Mutating a nanobody against a DUF721 domain-containing protein

The target is a DUF721 domain-containing protein from Bacteroidales.

Target sequence: MKRTDPEKIGDVLRQTLSNSGLTDRLYETRAINLWPSVVGDEIAALSSRPMIFKRIMTVYVRNAALRQELNMSRSSLVKIINETLGREVITDIRFR

Starting nanobody, numbered sequentially like the target: EVQLVESGGGLVQAGGSLRLSCVASGITFDSISMAWYRQPPGNERDWVATIFGSFTDYADSVKGRFTVSRDNAKNTLYLQMNSLEPEDTATYYCWDNLRKIWGQGTLVTVSS

Predicted starting complex, target first:
Amino acid sequence: MKRTDPEKIGDVLRQTLSNSGLTDRLYETRAINLWPSVVGDEIAALSSRPMIFKRIMTVYVRNAALRQELNMSRSSLVKIINETLGREVITDIRFR
Amino acid sequence: EVQLVESGGGLVQAGGSLRLSCVASGITFDSISMAWYRQPPGNERDWVATIFGSFTDYADSVKGRFTVSRDNAKNTLYLQMNSLEPEDTATYYCWDNLRKIWGQGTLVTVSS
């Protein structure tokens, strides 16, 4: 797929779709890297690096009390992440 | 814009207690995760305590002596410090993890 000028017809459409896929991957990486800022470095150290699949972020947390508190904060965490990035990157977070 | 202002520091005898406050100013006090750090004279800033909702965690050196809490209605984070030791002498800073904002600090001096 290609970009821009002479793609002003069919190629522009194909390149827009390709760029959108790259943009999704970039924002997913940004969301993953934002996790320590959202919860703090100490809490991030008690959790796994997040993974995103089909717009659901998954984080593993062994500490049961922390996992319970994170589960109670799911919608706030989704809102904070998406608003900080200016884009709806994720729709849910699951703590395992 | 959110600003953090610490208060409650001062000179205290070993074994004494102090309560530090950190008042957040701004439209909303919506930070989920906040922390206290301290910087002893001539040293790096060390983590002291973290609060996330009702979850709290502490550095080993302060466990059982310090308690972090917050009052969201007053936009205030607290650090209750009991059984103070000279090694607790430091400038104490409030930290907002998401916004990466430090307060200006409040000096605690513990004399022997």
């Amino acid at each position: 797929m290609k970009r821009t000028d002479p793609e002003k017809i069919g190629d522009v459409l194909r390149q827009t779709l390709s760029n959108s896929g790259l943009t999704d991957r970039l924002y997913e990486t940004r969301a993953i890297n934002l996790w320590p800022s959202v919860v703090g470095d100490e809490i991030a150290a008690l959790s796994s690096r997040p993974m995103i699949f089909k717009r659901i972020m998954t984080v593993y947390v062994r500490n049961a009390a922390l996992r319970q508190e994170l589960n109670m904060s799911r919608s706030s965490l989704v809102k904070i992440i998406n608003e900080t990035l200016g884009r709806e990157v994720i729709t849910d977070i699951r703590f395992r | 814009e959110v600003q953090l202002v610490e208060s409650g520091g001062g000179l205290v005898q070993a074994g004494g207690s102090l309560r530090l406050s950190c008042v957040a100013s701004g439209i909303t006090f919506d930070s989920i995760s906040m922390a206290w750090y301290r910087q002893p004279p001539g040293n790096e800033r060390d983590w002291v305590a973290t609060i996330f909702g009702s979850f709290t965690d502490y550095a080993d050196s302060v466990k059982g002596r310090f308690t972090v809490s917050r009052d969201n209605a007053k936009n205030t984070l607290y650090l209750q410090m009991n059984s103070l030791e000279p090694e607790d002498t430091a400038t104490y800073y409030c930290w907002d993890n998401l916004r990466k904002i430090w307060g200006q600090g409040t000096l605690v001096t513990v004399s022997s």

Every structure and binding effect described here is predicted by computation rather than measured.

Round 1. Flagging F55V in the nanobody's CDR2: probably far looser than the baseline, which is the starting design. F55 lies against target I43, L46, A65 and L66, a hydrophobic patch on the helices. With valine, no reliable complex emerges. Its short, branched side chain likely cannot cover the same surface.

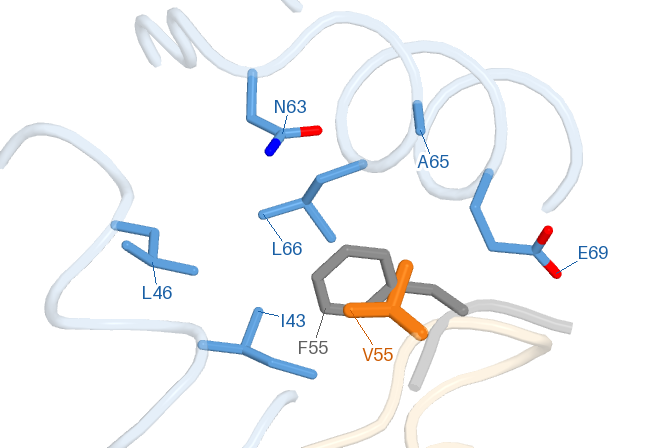
F55V near target I43, L46, A65 and L66, with the old side chain gray, the new one orange and target residues blue. Throughout, dashed lines are the polar contacts of just the one model drawn; the text counts only contacts that most of the models share.

Round 2. The CDR3 pair L98N and K100T is modeled next, and it appears to impair binding severely. In the baseline, L98 touches target I80 and K100 rests against target S37. The variant has no dependable pose. Polar asparagine may be a poor partner for isoleucine, but either mutation could be responsible.

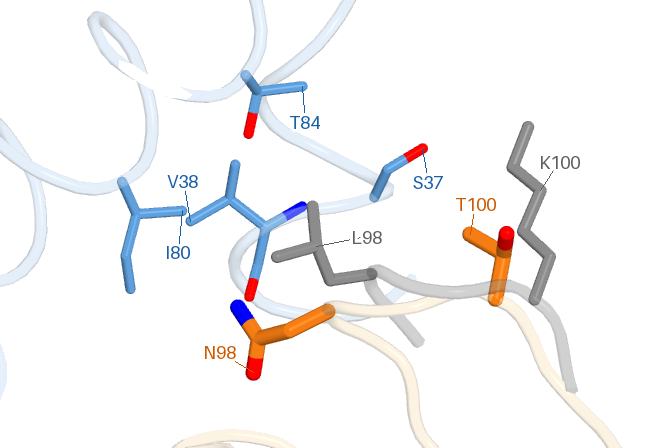
L98N and K100T, overlaid on the earlier pose, near target S37, V38, I80 and T84.

Round 3. I'd call S33D with F52M a heavy loser for predicted binding. S33, in CDR1, hydrogen-bonds to the backbone of target V39, while F52, in CDR2, nestles against target I43, E69 and L70. The variant's placement is uncertain. Burying a charge and giving up a rigid ring are both plausible costs.

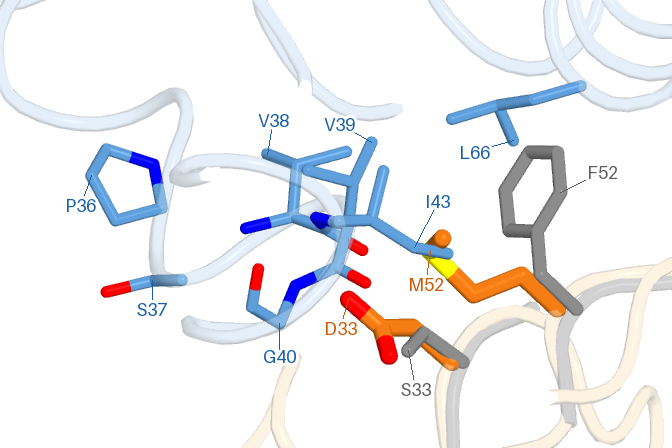
S33D and F52M, overlaid on the earlier pose, near target V39, G40, I43 and L66.

Round 4. S33I with F52W is probably looser than the baseline. I33 trades the serine's hydrogen bond for nonpolar contact with target V39 and I43. W52 keeps the old ring's partners and adds target V39, L66 and L77, while the nanobody's N97 leaves target G40. The broader contact may not repay the lost hydrogen bond, or the two bulkier residues may crowd each other.

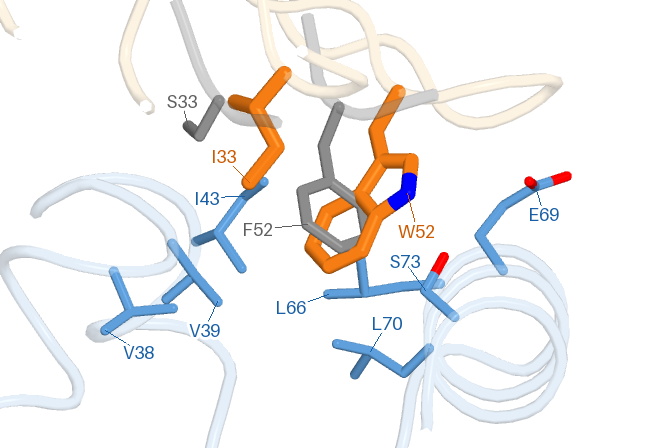
S33I and F52W near target V39, I43, L66, E69 and L70.

Round 5. Modeled together, F55M and L98N appear to weaken binding sharply. No trustworthy pose shows what replaces the contacts of F55 with the hydrophobic patch, or of L98 with target I80. L98N also features in round 2, so this result cannot be blamed on methionine alone.

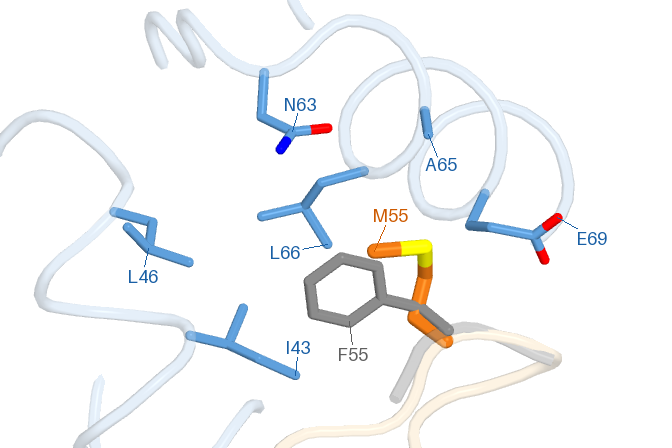
F55M near target I43, L46, A65 and L66.

Round 6. I'd call D57K, in CDR2, a predicted winner. D57 only grazes target L46, whereas K57 settles against it. Lysine's long hydrocarbon stem suits a leucine neighbor, and removing an acid near target E42 may ease repulsion, although no salt bridge is seen. D57K enters the baseline.

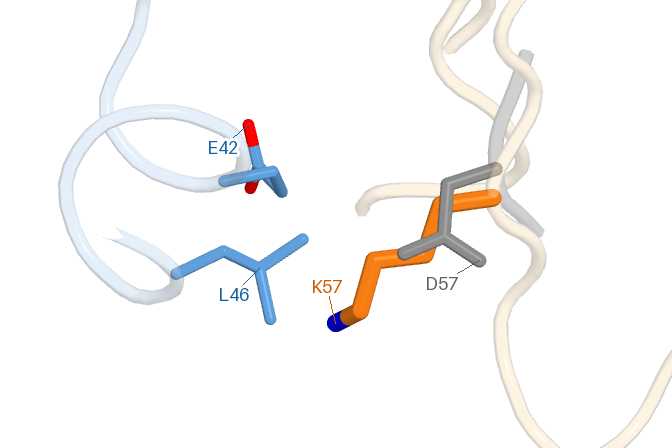
D57K beside target E42 and L46.

Round 7. Flagging F52Y with F55I: probably looser than the baseline. Y52 keeps most of the old ring's contacts but loses target S73. I55 holds target A65 and L66 but no longer reaches I43 or L46. The nanobody's S33 and T50 gain hydrogen bonds, while S54 loses its backbone bond to target E69 and K57 leaves target L46. The new polar contacts apparently do not make up for the losses around CDR2.

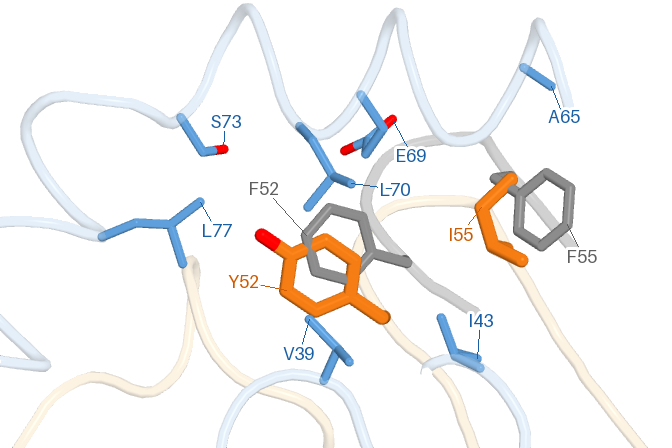
F52Y and F55I near target V39, I43, A65, E69 and L70.

Round 8. N97A, in CDR3, appears in the model to leave binding about the same. N97 hydrogen-bonds to the backbone of target S37 and V38 and touches G40, whereas alanine simply rests on S37. Those bonds may add little, since exposed polar groups can bond with water instead. The baseline keeps N97.

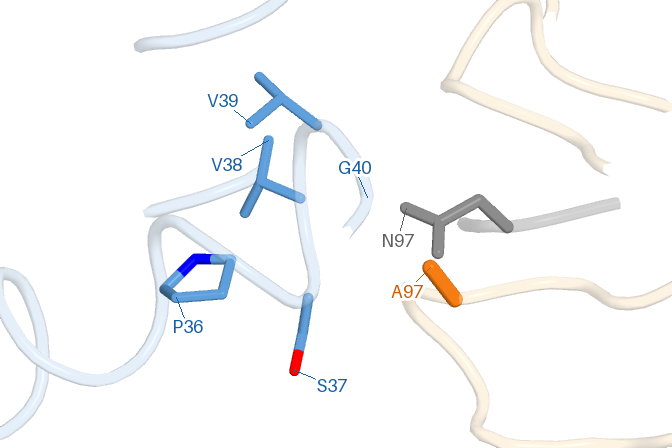
N97A near target S37, V38 and G40.

Round 9. I'd call K57Y with N97Q a winner for predicted binding. Y57 lies against target E42 as well as L46. Q97 keeps the bond to the target's S37 backbone, drops the one to V38, and touches V39 and G40. The nanobody's F55 also reaches target N63. Either larger side chain could be helping, and both join the baseline.

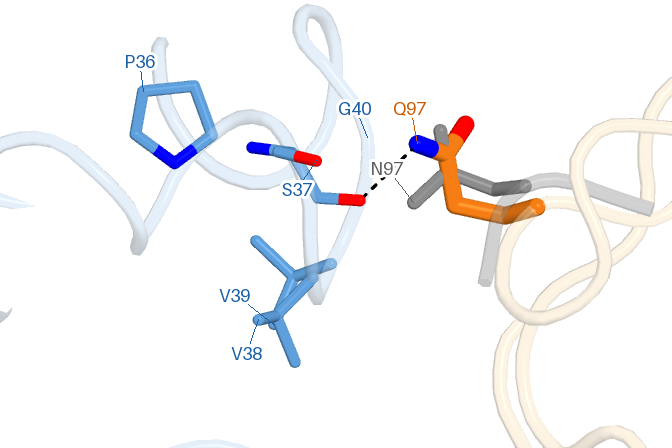
N97Q near target S37, V38, V39 and G40.

Round 10. Y57K with the CDR3 mutation R99H is probably tighter than the baseline. K57 keeps target L46 but gives up E42, and neither arginine nor histidine at 99 touches the target consistently. Elsewhere, the nanobody's I32, S33 and F55 gain contact with target I80, V39 and E69, respectively, while Q97 loses its earlier hold on the target's S37 backbone, V39 and G40. The mutated residues' own contacts do not explain the gain. Both mutations carry forward, alongside Q97.

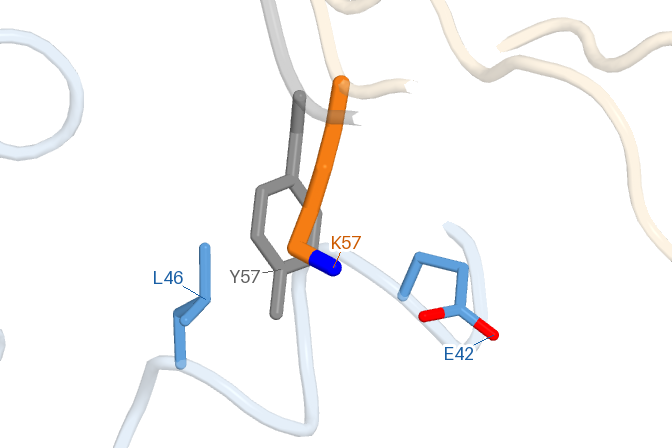
Y57K beside target E42 and L46.

Round 11. What is modeled here is F52N with S54K, both in CDR2, and the pair appears to impair binding greatly. In the current baseline, F52 spans target V39, I43, L66, E69, L70 and L77, but asparagine retains only I43. K54 keeps the backbone bond to target E69 and loses the serine's side-chain bond, forming no salt bridge in exchange. Emptying a largely hydrophobic site is a likely cost, though the two effects cannot be separated.

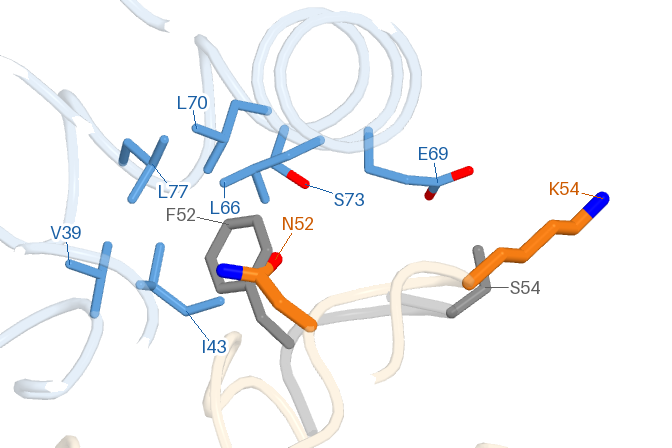
F52N and S54K near target V39, I43, L66, E69, L70 and L77.

Round 12. I'd call F55L a major loser in predicted affinity. Leucine keeps target I43, L66 and E69 but misses L46 and A65. The nanobody's T50 slips off target I43, and S33 changes backbone partners. Together with round 1, this single mutation suggests that hydrophobicity is not enough: the patch seems to need the ring's flat shape and reach.

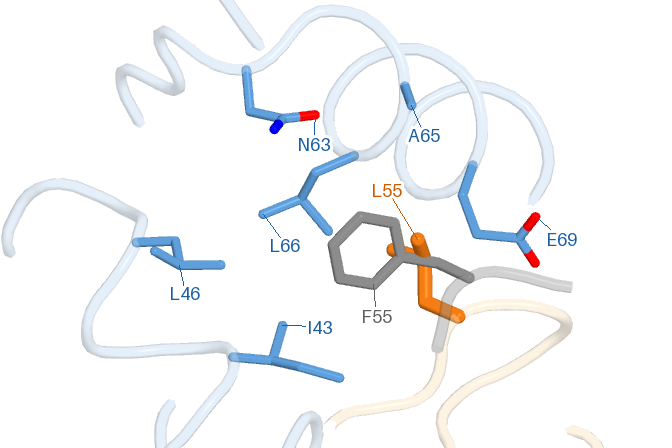
F55L near target I43, L46, A65, L66 and E69.

Round 13. Flagging D30G with F52R: probably much looser than the baseline. D30, in CDR1, merely brushes target I80, while F52 sits at the center of the interface. The variant yields no convincing pose. A charged arginine among target V39, I43 and the leucines is the likelier problem, though glycine could also loosen CDR1.

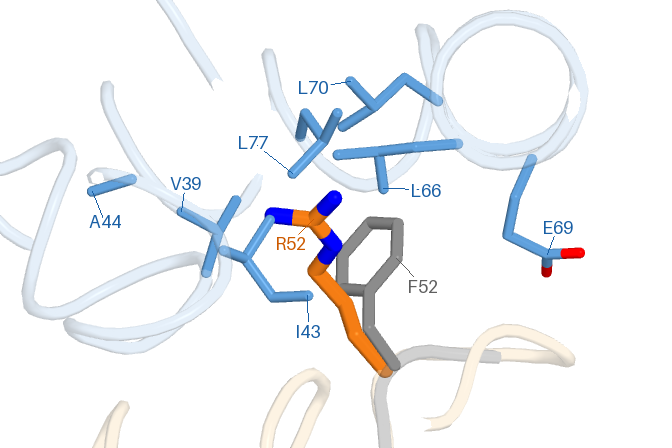
F52R, overlaid on the earlier pose, near target V39, I43, L66, L70 and L77.

Round 14. K57D, modeled alone, appears to reduce binding substantially. Aspartate again scarcely reaches target L46. The nanobody's I32 loses target I80, and both S33 and F52 lose their packing against target V39. This mirrors round 6, supporting the inference that a short acid is poorly suited to the surface beside target E42 and L46.

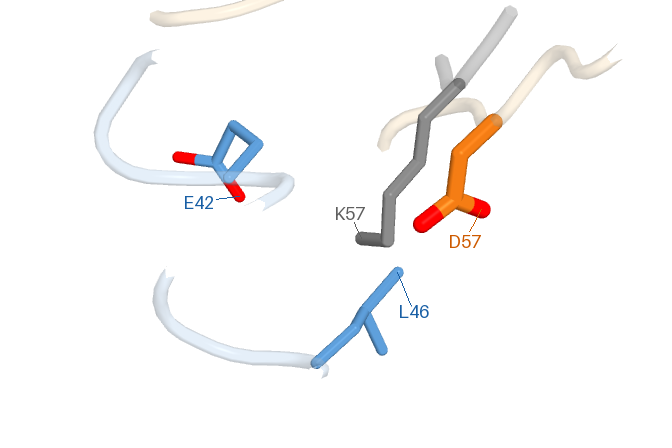
K57D beside target E42 and L46.

Round 15. I'd call Q97V with L98D a big predicted loser. In the baseline, Q97 now hydrogen-bonds to the backbone and side chain of target D41. L98 bonds backbone to backbone with target S37 and lies against S37, V38 and I80. Both replacements make only glancing contact. Since alanine is tolerated at 97 in an earlier baseline, the charge at 98 is the stronger suspect, though unproven.

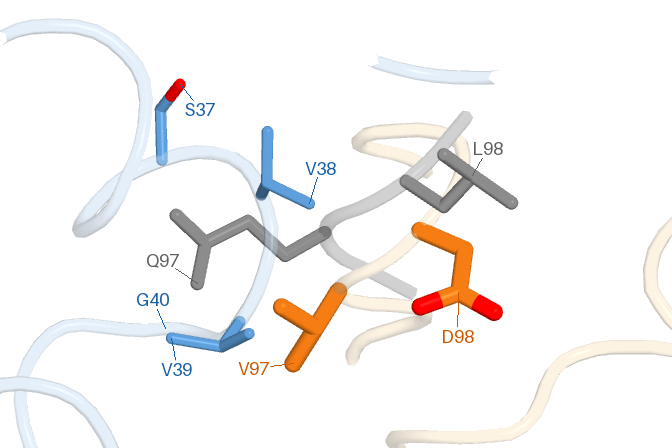
Q97V and L98D near target S37, V38, V39 and G40, with the old binder overlaid on the new pose.

Round 16. F52I is probably looser than the baseline. Of the phenylalanine's partners, isoleucine keeps only target I43. In CDR3, Q97 shifts from target D41 toward S37, and L98 loses its backbone bond to S37. As the only mutation here, it suggests that a smaller aliphatic side chain cannot bridge the helices as the ring does.

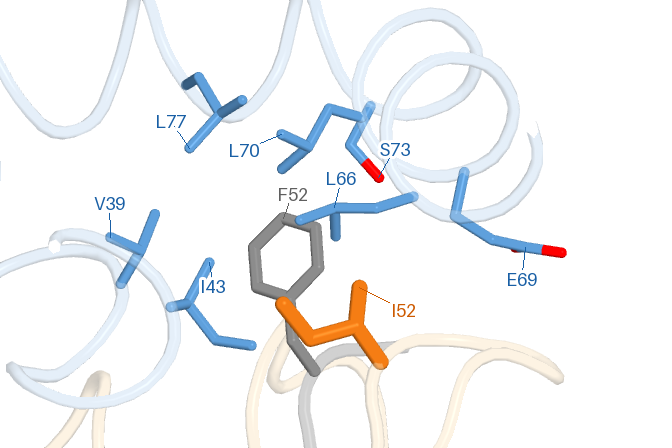
F52I near target V39, I43, L66, E69, L70 and L77.

Round 17. The model for D30L with F55K points to severely impaired binding. D30 has only a faint contact with target I80 to lose, whereas F55 covers the hydrophobic patch and touches target E69. No credible pose results. Lysine probably suits that patch poorly despite the nearby glutamate, but the effect of L30 is unknown.

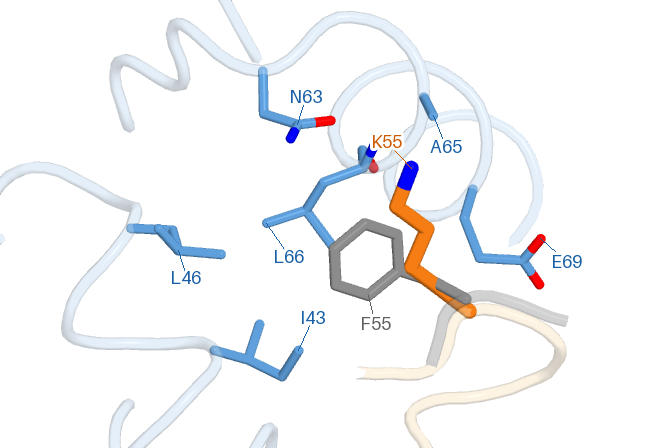
F55K, overlaid on the earlier pose, near target I43, L46, A65, L66 and E69.

Round 18. I'd call H99S with K100R a loser for predicted binding. Position 99 still has no lasting contact. K100 hydrogen-bonds to target S37, which arginine hardly reaches, and the nanobody's Q97 and I32 let go of target D41 and I80, respectively. Keeping the positive charge does not preserve the contact, although serine might also alter the loop's shape.

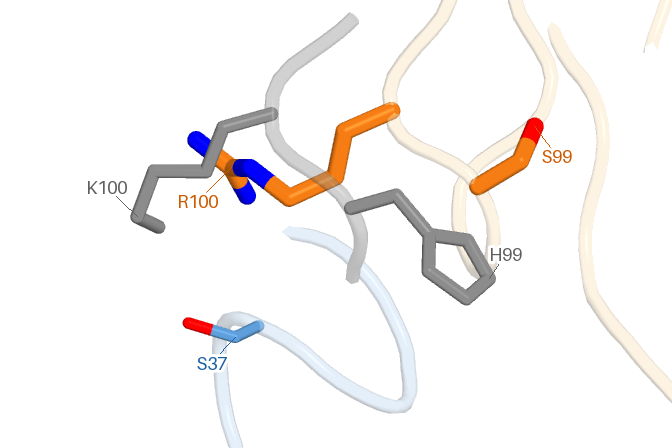
H99S and K100R with target S37.

Round 19. Flagging S33G with F52I: probably far looser than the baseline. Glycine loses the serine's hydrogen bond and packing with target V39, and I52 again touches only target I43. The drop exceeds that of F52I alone in round 16, which suggests that the serine contributes in its own right.

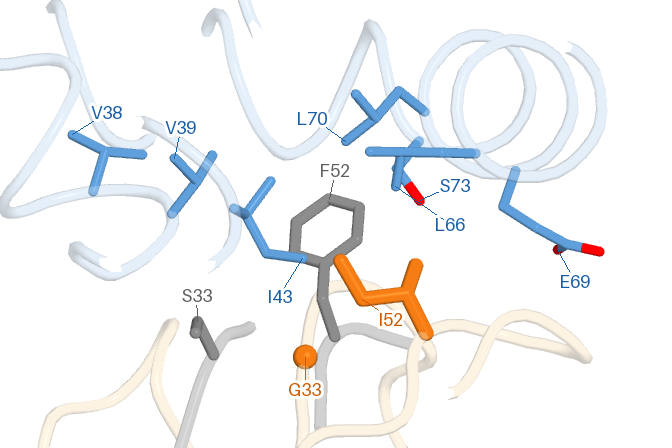
S33G and F52I near target V39, I43, L66, E69 and L70.

The best design overall comes from round 10 and carries D57K, N97Q and R99H. It is predicted to bind far better than the starting nanobody, with a confidently modeled interface.

Final sequence: EVQLVESGGGLVQAGGSLRLSCVASGITFDSISMAWYRQPPGNERDWVATIFGSFTKYADSVKGRFTVSRDNAKNTLYLQMNSLEPEDTATYYCWDQLHKIWGQGTLVTVSS

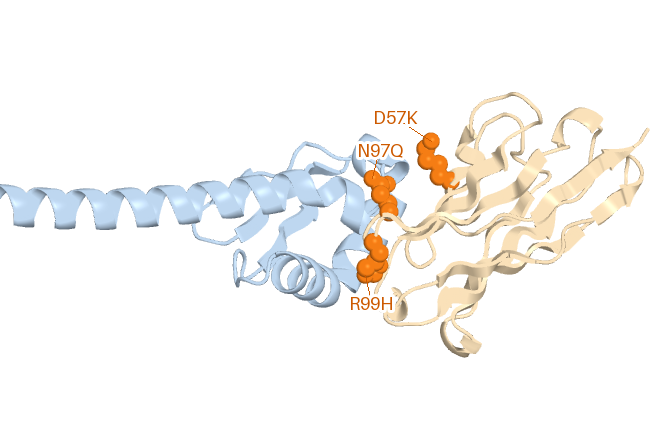
The final complex, with the target pale blue, the nanobody pale orange and side chains that differ from the start as orange spheres.

For this target, the predictions favor a CDR2 with phenylalanine at both 52 and 55. F52 reaches among target V39, I43, L66, L70 and L77, while F55 covers target I43, L46, A65 and L66. Beside them, position 57 does best with a long side chain that meets target L46, with lysine the best-supported choice.

Around that core, the models favor small hydroxyl side chains: S33 for the target's V39 backbone and S54 for target E69. Nonpolar I32 and L98 cover target I80, and K100 bonds to target S37. The nanobody's W47 and T50, never mutated, rest on target E42 and I43. Q97 and H99 accompany the best result, but neither has an isolated benefit.

The predictions argue against shrinking either ring and against an acid at 57. Less directly, because the evidence comes from paired mutations, they also discourage polar or charged residues at 52, 55 and 98, and replacing the serine at 33.